# Editing a nanobody against a bacterial nucleotidyltransferase domain protein

The starting design was a nanobody set against helices and an adjoining strand of its target, a bacterial polymerase beta nucleotidyltransferase domain-containing protein.

Target sequence: MTHLDKEAIKKDVVRCLAGAKEIRRIVVFGSFLTADAPNDIDVAVFQESKAPYLELAMKYRKMLRPVYRKIAVDVIPVRPEPEQTSFLGEIEAGEVVYER

Starting nanobody: QVQLVESGGGLVQAGGSLRLSCVVSGSFKRFGNSGWYRQAPGKQRELVAAIGASGRADYVDSVKGRFTISKDNAKKTVYLQMNSLKPEDTADYFCNLDVEDGEFIEVWGQGTQVTVSS

In silico complex, binder last:
Amino acid sequence: MTHLDKEAIKKDVVRCLAGAKEIRRIVVFGSFLTADAPNDIDVAVFQESKAPYLELAMKYRKMLRPVYRKIAVDVIPVRPEPEQTSFLGEIEAGEVVYER
Amino acid sequence: QVQLVESGGGLVQAGGSLRLSCVVSGSFKRFGNSGWYRQAPGKQRELVAAIGASGRADYVDSVKGRFTISKDNAKKTVYLQMNSLKPEDTADYFCNLDVEDGEFIEVWGQGTQVTVSS
Repeated sequence: MTHLDKEAIKKDVVRCLAGAKEIRRIVVFGSFLTADAPNDIDVAVFQESKAPYLELAMKYRKMLRPVYRKIAVDVIPVRPEPEQTSFLGEIEAGEVVYER
Repeated sequence: QVQLVESGGGLVQAGGSLRLSCVVSGSFKRFGNSGWYRQAPGKQRELVAAIGASGRADYVDSVKGRFTISKDNAKKTVYLQMNSLKPEDTADYFCNLDVEDGEFIEVWGQGTQVTVSS
């Protein structure tokens, strides 16, 4: 098999993050969606935790360790009021893989 | 067996700079996530900078703009460049990272002391 199984990777992302109850929505974005052989996967995690950004980033990175076996992972925790970030356009163009 | 050795700590005047290095030894397939933590006497260890497997770096607000985390996969090294140091940055600094060798292993260094005098 010579292609990356993108659907399996997206399902793995959701499964790995299932234990974090603060998560409202997970969005895969960036070149993972468009490239034939992406080098990484970008994951935006919309969540309502009061924990500091860096602690959340490290928490989610550790939870996503099984995905690292397949592809490098970038994770961006996003708070409910993210109007200030210019990269929200890329996230809004991404694929919602989980939402509650 | 994988081990981490930190270096680059020392005594420095406020406003000065130091560059910490964290060298990974042993056999492993690749880096995962890495971070620099610090612990001042009587305080809890806190994460100050992290770098992901793809190279994305993130920081706590108190060091943002002053500290830069980076890595060199070929040299098996993680760095922390600390500029504009303040007395409140005084702490033991610890490197932590994931390595993969069949499964992920979290590894800690022994620490390197940074002392910033006013």

All structures and binding effects here came from computation, not measurement. Numbering runs sequentially along each chain, without an antibody scheme.

The binder's Asp58, Asp98 and Glu106 formed salt bridges with target Arg61, Arg65 and Lys62, respectively. CDR1 met target Tyr68, CDR2 reached the strand around target Asp74, and framework Leu47 rested on target Leu54 and Met58. Each trial edited the parent, meaning the best design so far. Edited residues always belong to the binder, and their contact partners to the target.

## The strand and the neighboring helical face

Trial 1 changed Gly35 to Met and Arg56 to Asn. Gly35 had grazed target Met58, while Arg56 had lain against Asp74 and Ile76, its backbone hydrogen-bonded to Arg61. The result was a predicted loss. Met35 contacted Met58, but Asn56 only brushed the strand, suggesting that the shorter side chain gave up useful contact.

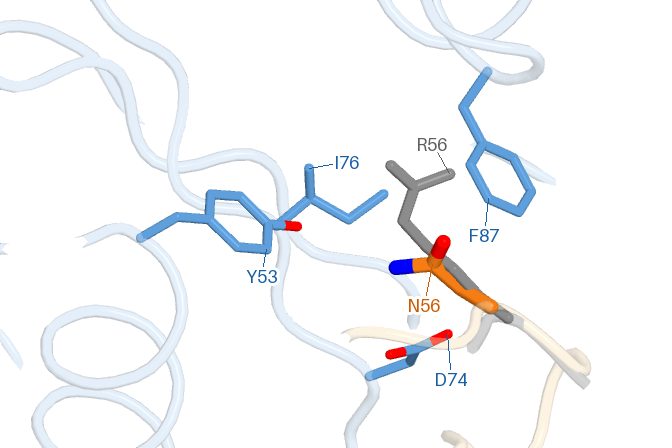
Arg56 to Asn by target Asp74, Ile76 and Phe87, with the old binder overlaid on the new pose (old side chain gray, new orange, target blue). Each close-up shows one of several predicted models, with close polar atoms joined by dashes; the text follows the consensus of the predictions, so the two can differ.

Trial 2 changed Ser54 to Tyr, where serine had hydrogen-bonded to target Asp74. The predicted effect was negative. Tyrosine touched Asp40, Ala72 and Asp74 and bonded to Asp42 instead. Despite the added contacts, the ring may have been too bulky for this acidic patch.

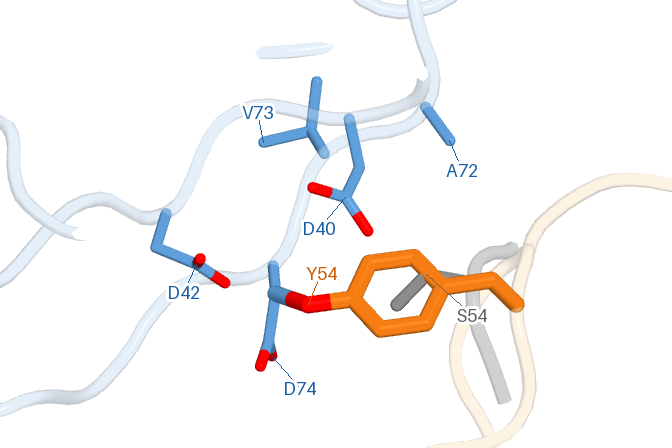
Ser54 to Tyr among target Asp40, Asp42, Ala72 and Asp74.

Trial 3 combined Tyr59 to Phe with Asp98 to Gly. Tyr59 had skimmed target Leu54, and Asp98 had paired with Arg65. The pair was predicted to be deleterious. The variant could not be placed reliably, so removal of the salt bridge was only a plausible explanation.

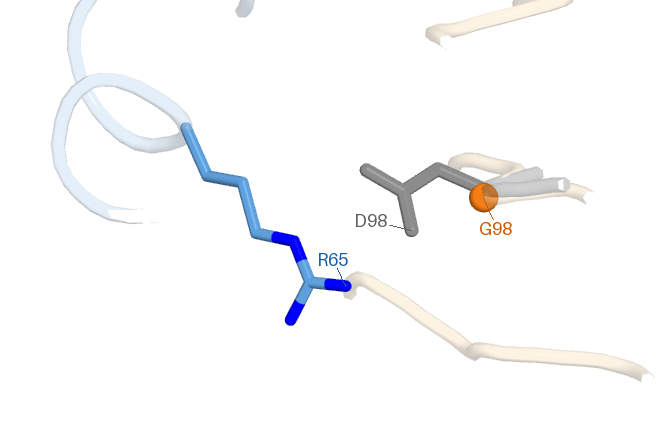
Asp98 to Gly near target Arg65, with the variant overlaid on the parent's pose.

## CDR1, CDR3 and the target helices

Trial 4 changed Asn33 to Gln. Asparagine had contacted target Arg61 and hydrogen-bonded to Tyr68. The edit was predicted to be neutral and was not kept. Glutamine lay against Met58 and Arg61, and binder Ala53 and Ser54 gained backbone hydrogen bonds to Asp74, perhaps offsetting the lost Tyr68 bond.

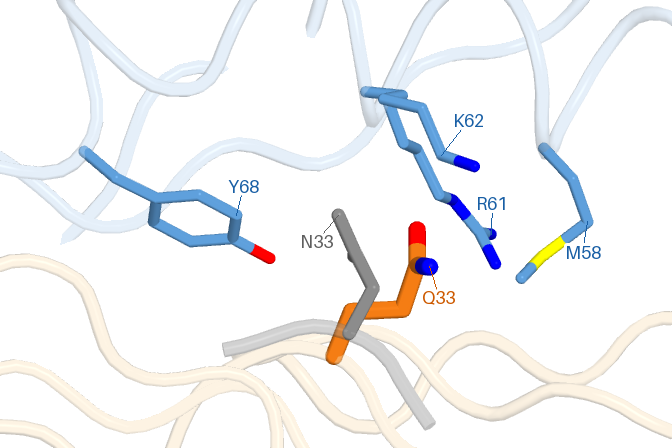
Asn33 to Gln with target Met58, Arg61, Lys62 and Tyr68.

Trial 5 made three edits: Gly32 to Ile, Asn96 to Tyr and Glu100 to Asp. The first two positions had lacked steady contacts, and Glu100 had grazed target Arg69. A predicted gain made this the parent. Ile32 settled against Arg65 and Tyr68, Tyr96 met Met58, and Asp100 formed a salt bridge with Arg69. Any of these could have helped.

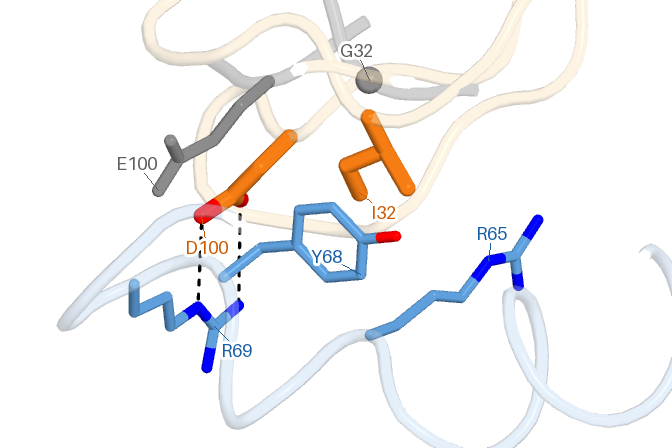
Glu100 to Asp and Gly32 to Ile beside target Arg65, Tyr68 and Arg69.

Trial 6 reverted Ile32 to Gly, removing the side chain that lay on target Arg65 and Tyr68. This brought a predicted loss. Glycine scarcely reached Tyr68, suggesting that isoleucine's nonpolar bulk usefully filled the space beside the ring.

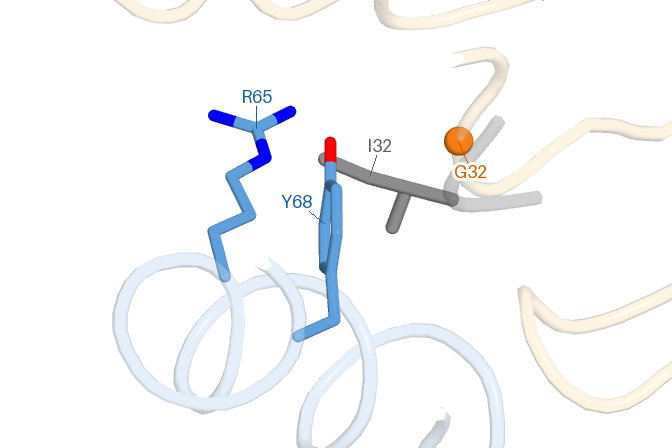
Ile32 to Gly beside target Arg65 and Tyr68.

Trial 7 changed Ile32 to Val, Ala53 to Ile and Tyr96 to Asn. Ile32 had touched target Arg65 and Tyr68, Ala53 had touched Tyr68, and Tyr96 had touched Met58. The predicted effect was negative. Ile53 added Ala72, but Val32 lost Arg65 and Asn96 left Met58. Shortening position 32 or crowding position 53 may have been responsible.

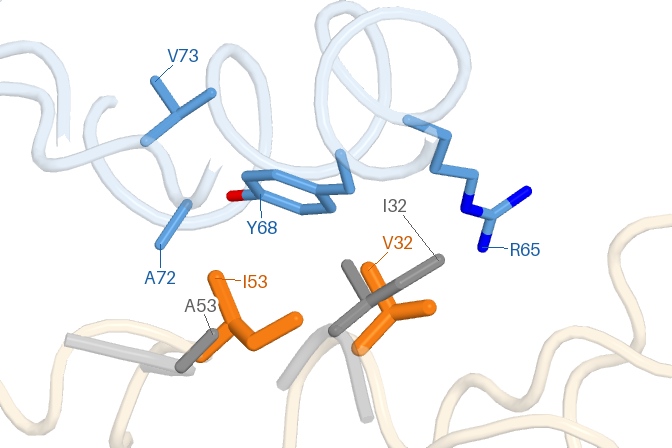
Ala53 to Ile and Ile32 to Val near target Arg65, Tyr68 and Ala72.

## Around target Met58, Arg61 and Arg65

Trial 8 combined Asp58 to Gln, Tyr59 to Phe and Phe104 to Asn. Asp58 had engaged target Tyr53 and Arg61, Tyr59 had brushed Leu54, and Phe104 had covered Arg65, Pro66 and Arg69. A large predicted loss followed, and the pose shifted. Gln58 kept Tyr53 without the Arg61 salt bridge, while Asn104 met Arg65 and Tyr68. Losing the charge, the ring or both probably mattered.

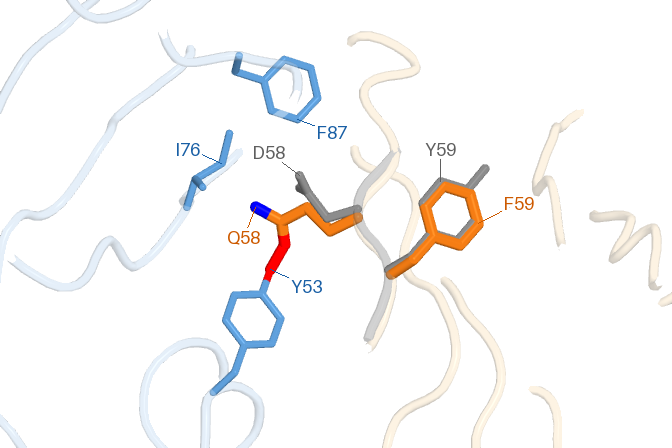
Asp58 to Gln and Tyr59 to Phe with target Tyr53, Ile76 and Phe87, the old binder overlaid on the new pose.

Trial 9 reverted Tyr96 to Asn alone, removing a ring from target Met58. The predicted effect was negligible, and the parent kept tyrosine. Asn96 made no steady contact, so the ring apparently contributed little to the gain in trial 5.

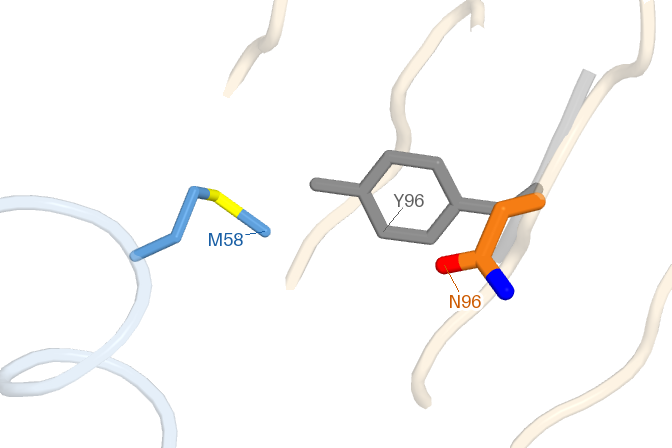
Tyr96 to Asn next to target Met58.

Trial 10 repeated Asn33 to Gln, now in a parent whose asparagine touched target Met58 and hydrogen-bonded to Arg61. It was predicted to be beneficial and was carried forward. Glutamine contacted both residues and bonded to the backbone of Met58. That bond had been absent in trial 4, so the longer amide's value seemed to depend on its surroundings.

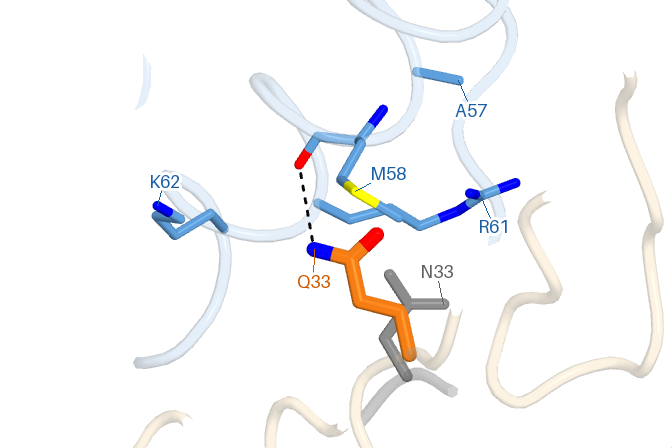
Asn33 to Gln with target Ala57, Met58, Arg61 and Lys62.

Trial 11 changed Ile32 to Leu and Ile105 to Pro. Ile32 had rested on target Tyr68, and Ile105 had skimmed Arg65. The predicted effect was strongly negative. Leu32 touched both Arg65 and Tyr68, Pro105 made no steady contact, and binder Phe104 lost Pro66. Proline may have distorted CDR3, although leucine could not be excluded as the cause.

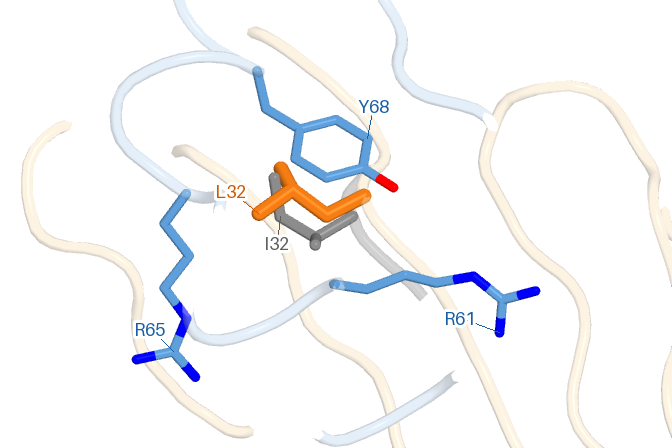
Ile32 to Leu near target Arg61, Arg65 and Tyr68.

Trial 12 paired Asp58 to Glu with Phe104 to His. Asp58 had met target Tyr53 and Arg61, while Phe104 had spanned Arg65, Pro66 and Arg69. The combination was predicted to be neutral and was not kept. Glu58 preserved the salt bridge and added Leu54 and Ala57, and His104 held only Arg65, with a hydrogen bond. Either both edits were tolerated or their effects cancelled.

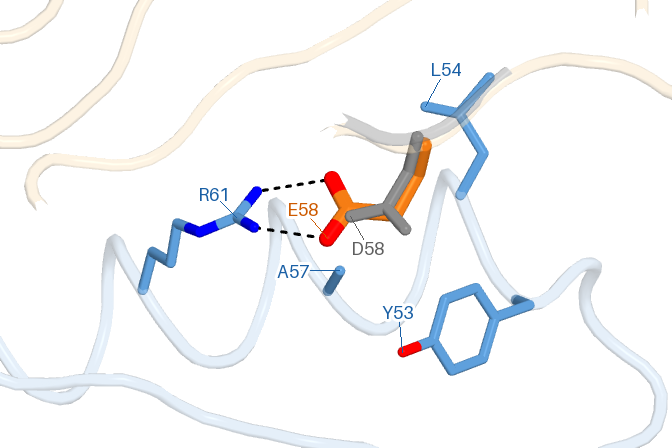
Asp58 to Glu among target Tyr53, Leu54, Ala57 and Arg61.

Trial 13 changed Ile32 to Val and Gln33 to Trp. Ile32 had touched target Tyr68, and Gln33 had engaged Met58 and Arg61. The predicted loss was large. The new residues kept those neighbors, but the bond to the Met58 backbone disappeared, as did binder Arg56's salt bridge with Asp74. Tryptophan was possibly too large for the site.

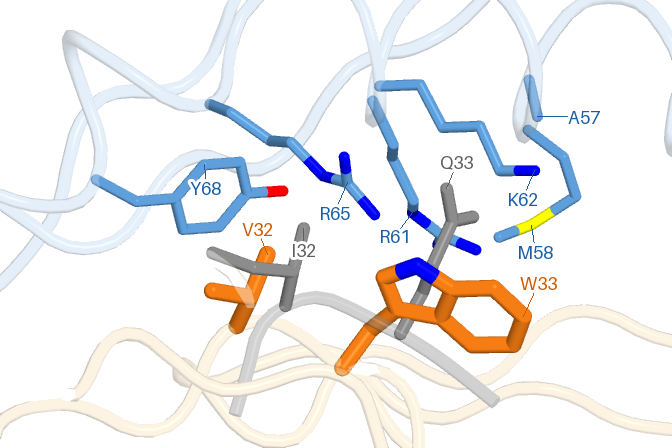
Gln33 to Trp and Ile32 to Val with target Met58, Arg61 and Tyr68.

Trial 14 changed Phe104 to Leu, replacing the ring over target Arg65, Pro66 and Arg69. The edit was predicted to be deleterious. Leucine retained only Arg65. Histidine had lost the same contacts in trial 12, so its flat ring, its hydrogen bond or the accompanying Glu58 may have compensated there.

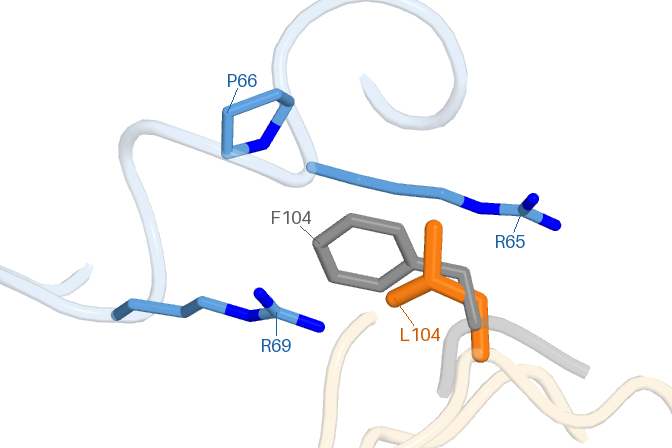
Phe104 to Leu beside target Arg65, Pro66 and Arg69.

Trial 15 combined Gly35 to Arg, Arg56 to Tyr and Asp58 to Ala. Gly35 had grazed target Met58, while Arg56 and Asp58 had formed salt bridges with Asp74 and Arg61. The set was predicted to be strongly deleterious. Arg35 reached Met58, Tyr56 lay against Tyr53, Ile76 and Phe87, and Ala58 touched Tyr53 and Leu54. Both bridges vanished and binder Gln33 lost Met58, which probably outweighed the new packing.

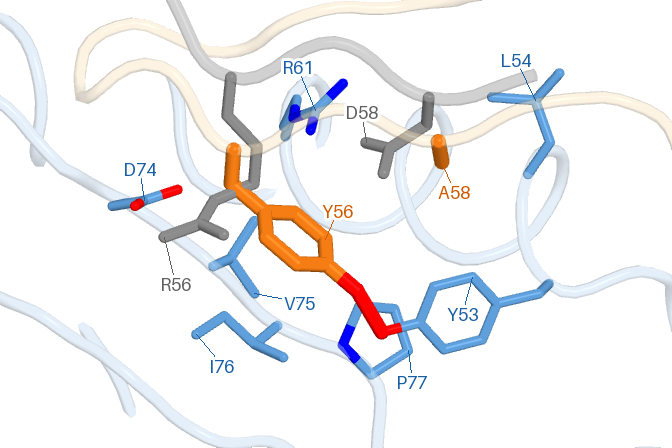
Arg56 to Tyr and Asp58 to Ala among target Tyr53, Arg61, Asp74 and Ile76.

## Around target Arg69 and Asp74

Trial 16 changed Tyr96 to Glu and Asp100 to Gly. Tyr96 had rested on target Met58, and Asp100 had paired with Arg69. This produced a large predicted loss. Glu96 hardly reached Met58, Gly100 had no steady partner, and binder Glu106 lost a salt bridge with Arg65. A charge beside methionine, or a loop loosened by glycine, could have been the cause.

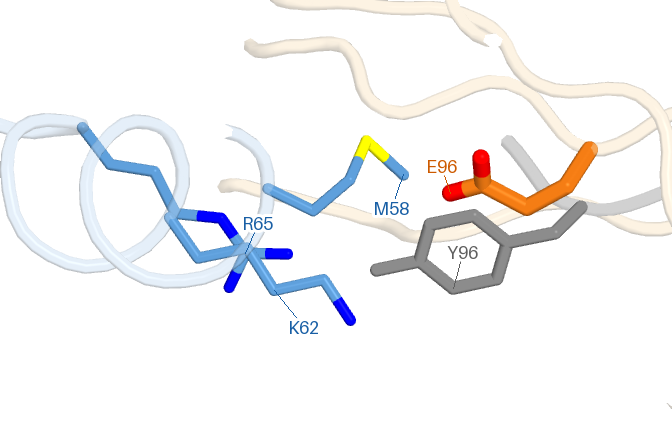
Tyr96 to Glu near target Met58, Lys62 and Arg65.

Trial 17 changed Arg30 to Phe and Ser34 to Gly. Arg30 had hydrogen-bonded to the backbone of target Tyr68 and lain against the like-charged Arg69, while Ser34 had brushed Met58. The predicted effect was negative. Phe30 still touched Arg69, and Gly34 stayed marginal. Losing the hydrogen bond may have cost more than relieving the repulsion returned.

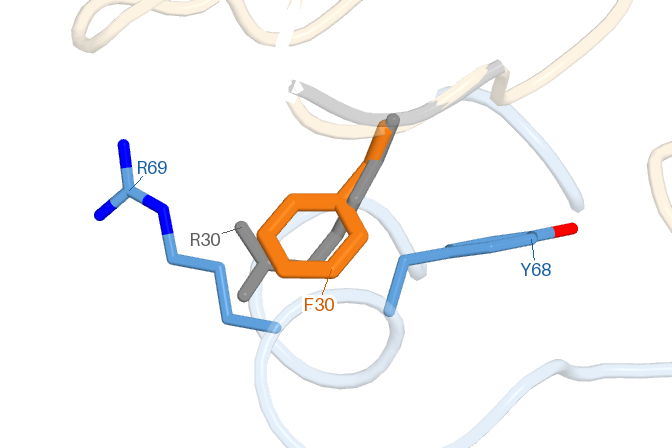
Arg30 to Phe beside target Tyr68 and Arg69.

Trial 18 changed Ser54 to Thr and Asp100 to Leu. Ser54 had touched target Asp74, and Asp100 had formed its salt bridge with Arg69. The pair gave a predicted gain and was kept. Thr54 hydrogen-bonded to Asp74 and reached Asp40, Leu100 lay against Arg69, and binder Arg30 traded Arg69 for Ile71. Better packing or reduced repulsion may have helped, but neither edit was tested alone.

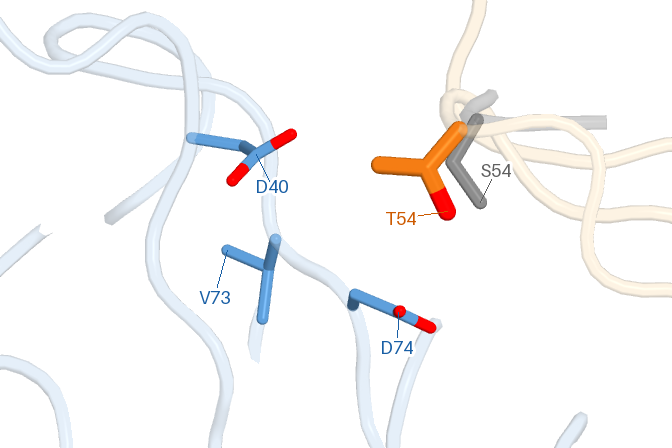
Ser54 to Thr with target Asp40, Val73 and Asp74.

## The whole interface

The design from trial 18 was the best overall, with a large predicted gain over the start and a confidently modelled interface. It carried Gly32 to Ile, Asn33 to Gln, Ser54 to Thr, Asn96 to Tyr and Glu100 to Leu.

Final nanobody: QVQLVESGGGLVQAGGSLRLSCVVSGSFKRFIQSGWYRQAPGKQRELVAAIGATGRADYVDSVKGRFTISKDNAKKTVYLQMNSLKPEDTADYFCYLDVLDGEFIEVWGQGTQVTVSS

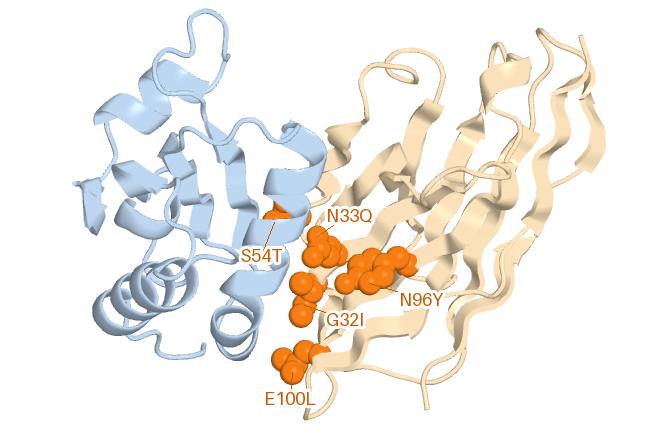
The final complex, with the target pale blue, the binder pale orange and side chains that differ from the start as orange spheres.

The predictions favored a binder that combined packing along the target's basic helical face with complementary charges. Single edits supported nonpolar Ile32 against target Arg65 and Tyr68, aromatic Phe104 over Arg65, Pro66 and Arg69, and, after the trial 5 edits, the Gln33 amide reaching the Met58 backbone.

With less certainty, combined edits favored keeping acids at binder positions 58 and 98 opposite target Arg61 and Arg65, and arginines at 30 and 56 by the target's Tyr68 backbone and Asp74. A small hydroxyl side chain suited binder position 54. Position 100 could meet target Arg69 without a salt bridge, and binder Tyr96 appeared dispensable.

The predictions disfavored glycine at binder position 32, tyrosine at 54 and leucine at 104. Tryptophan at 33, an uncharged residue at 58, glutamate at 96, glycine at 100 and proline at 105 all accompanied large predicted losses, though always alongside other edits.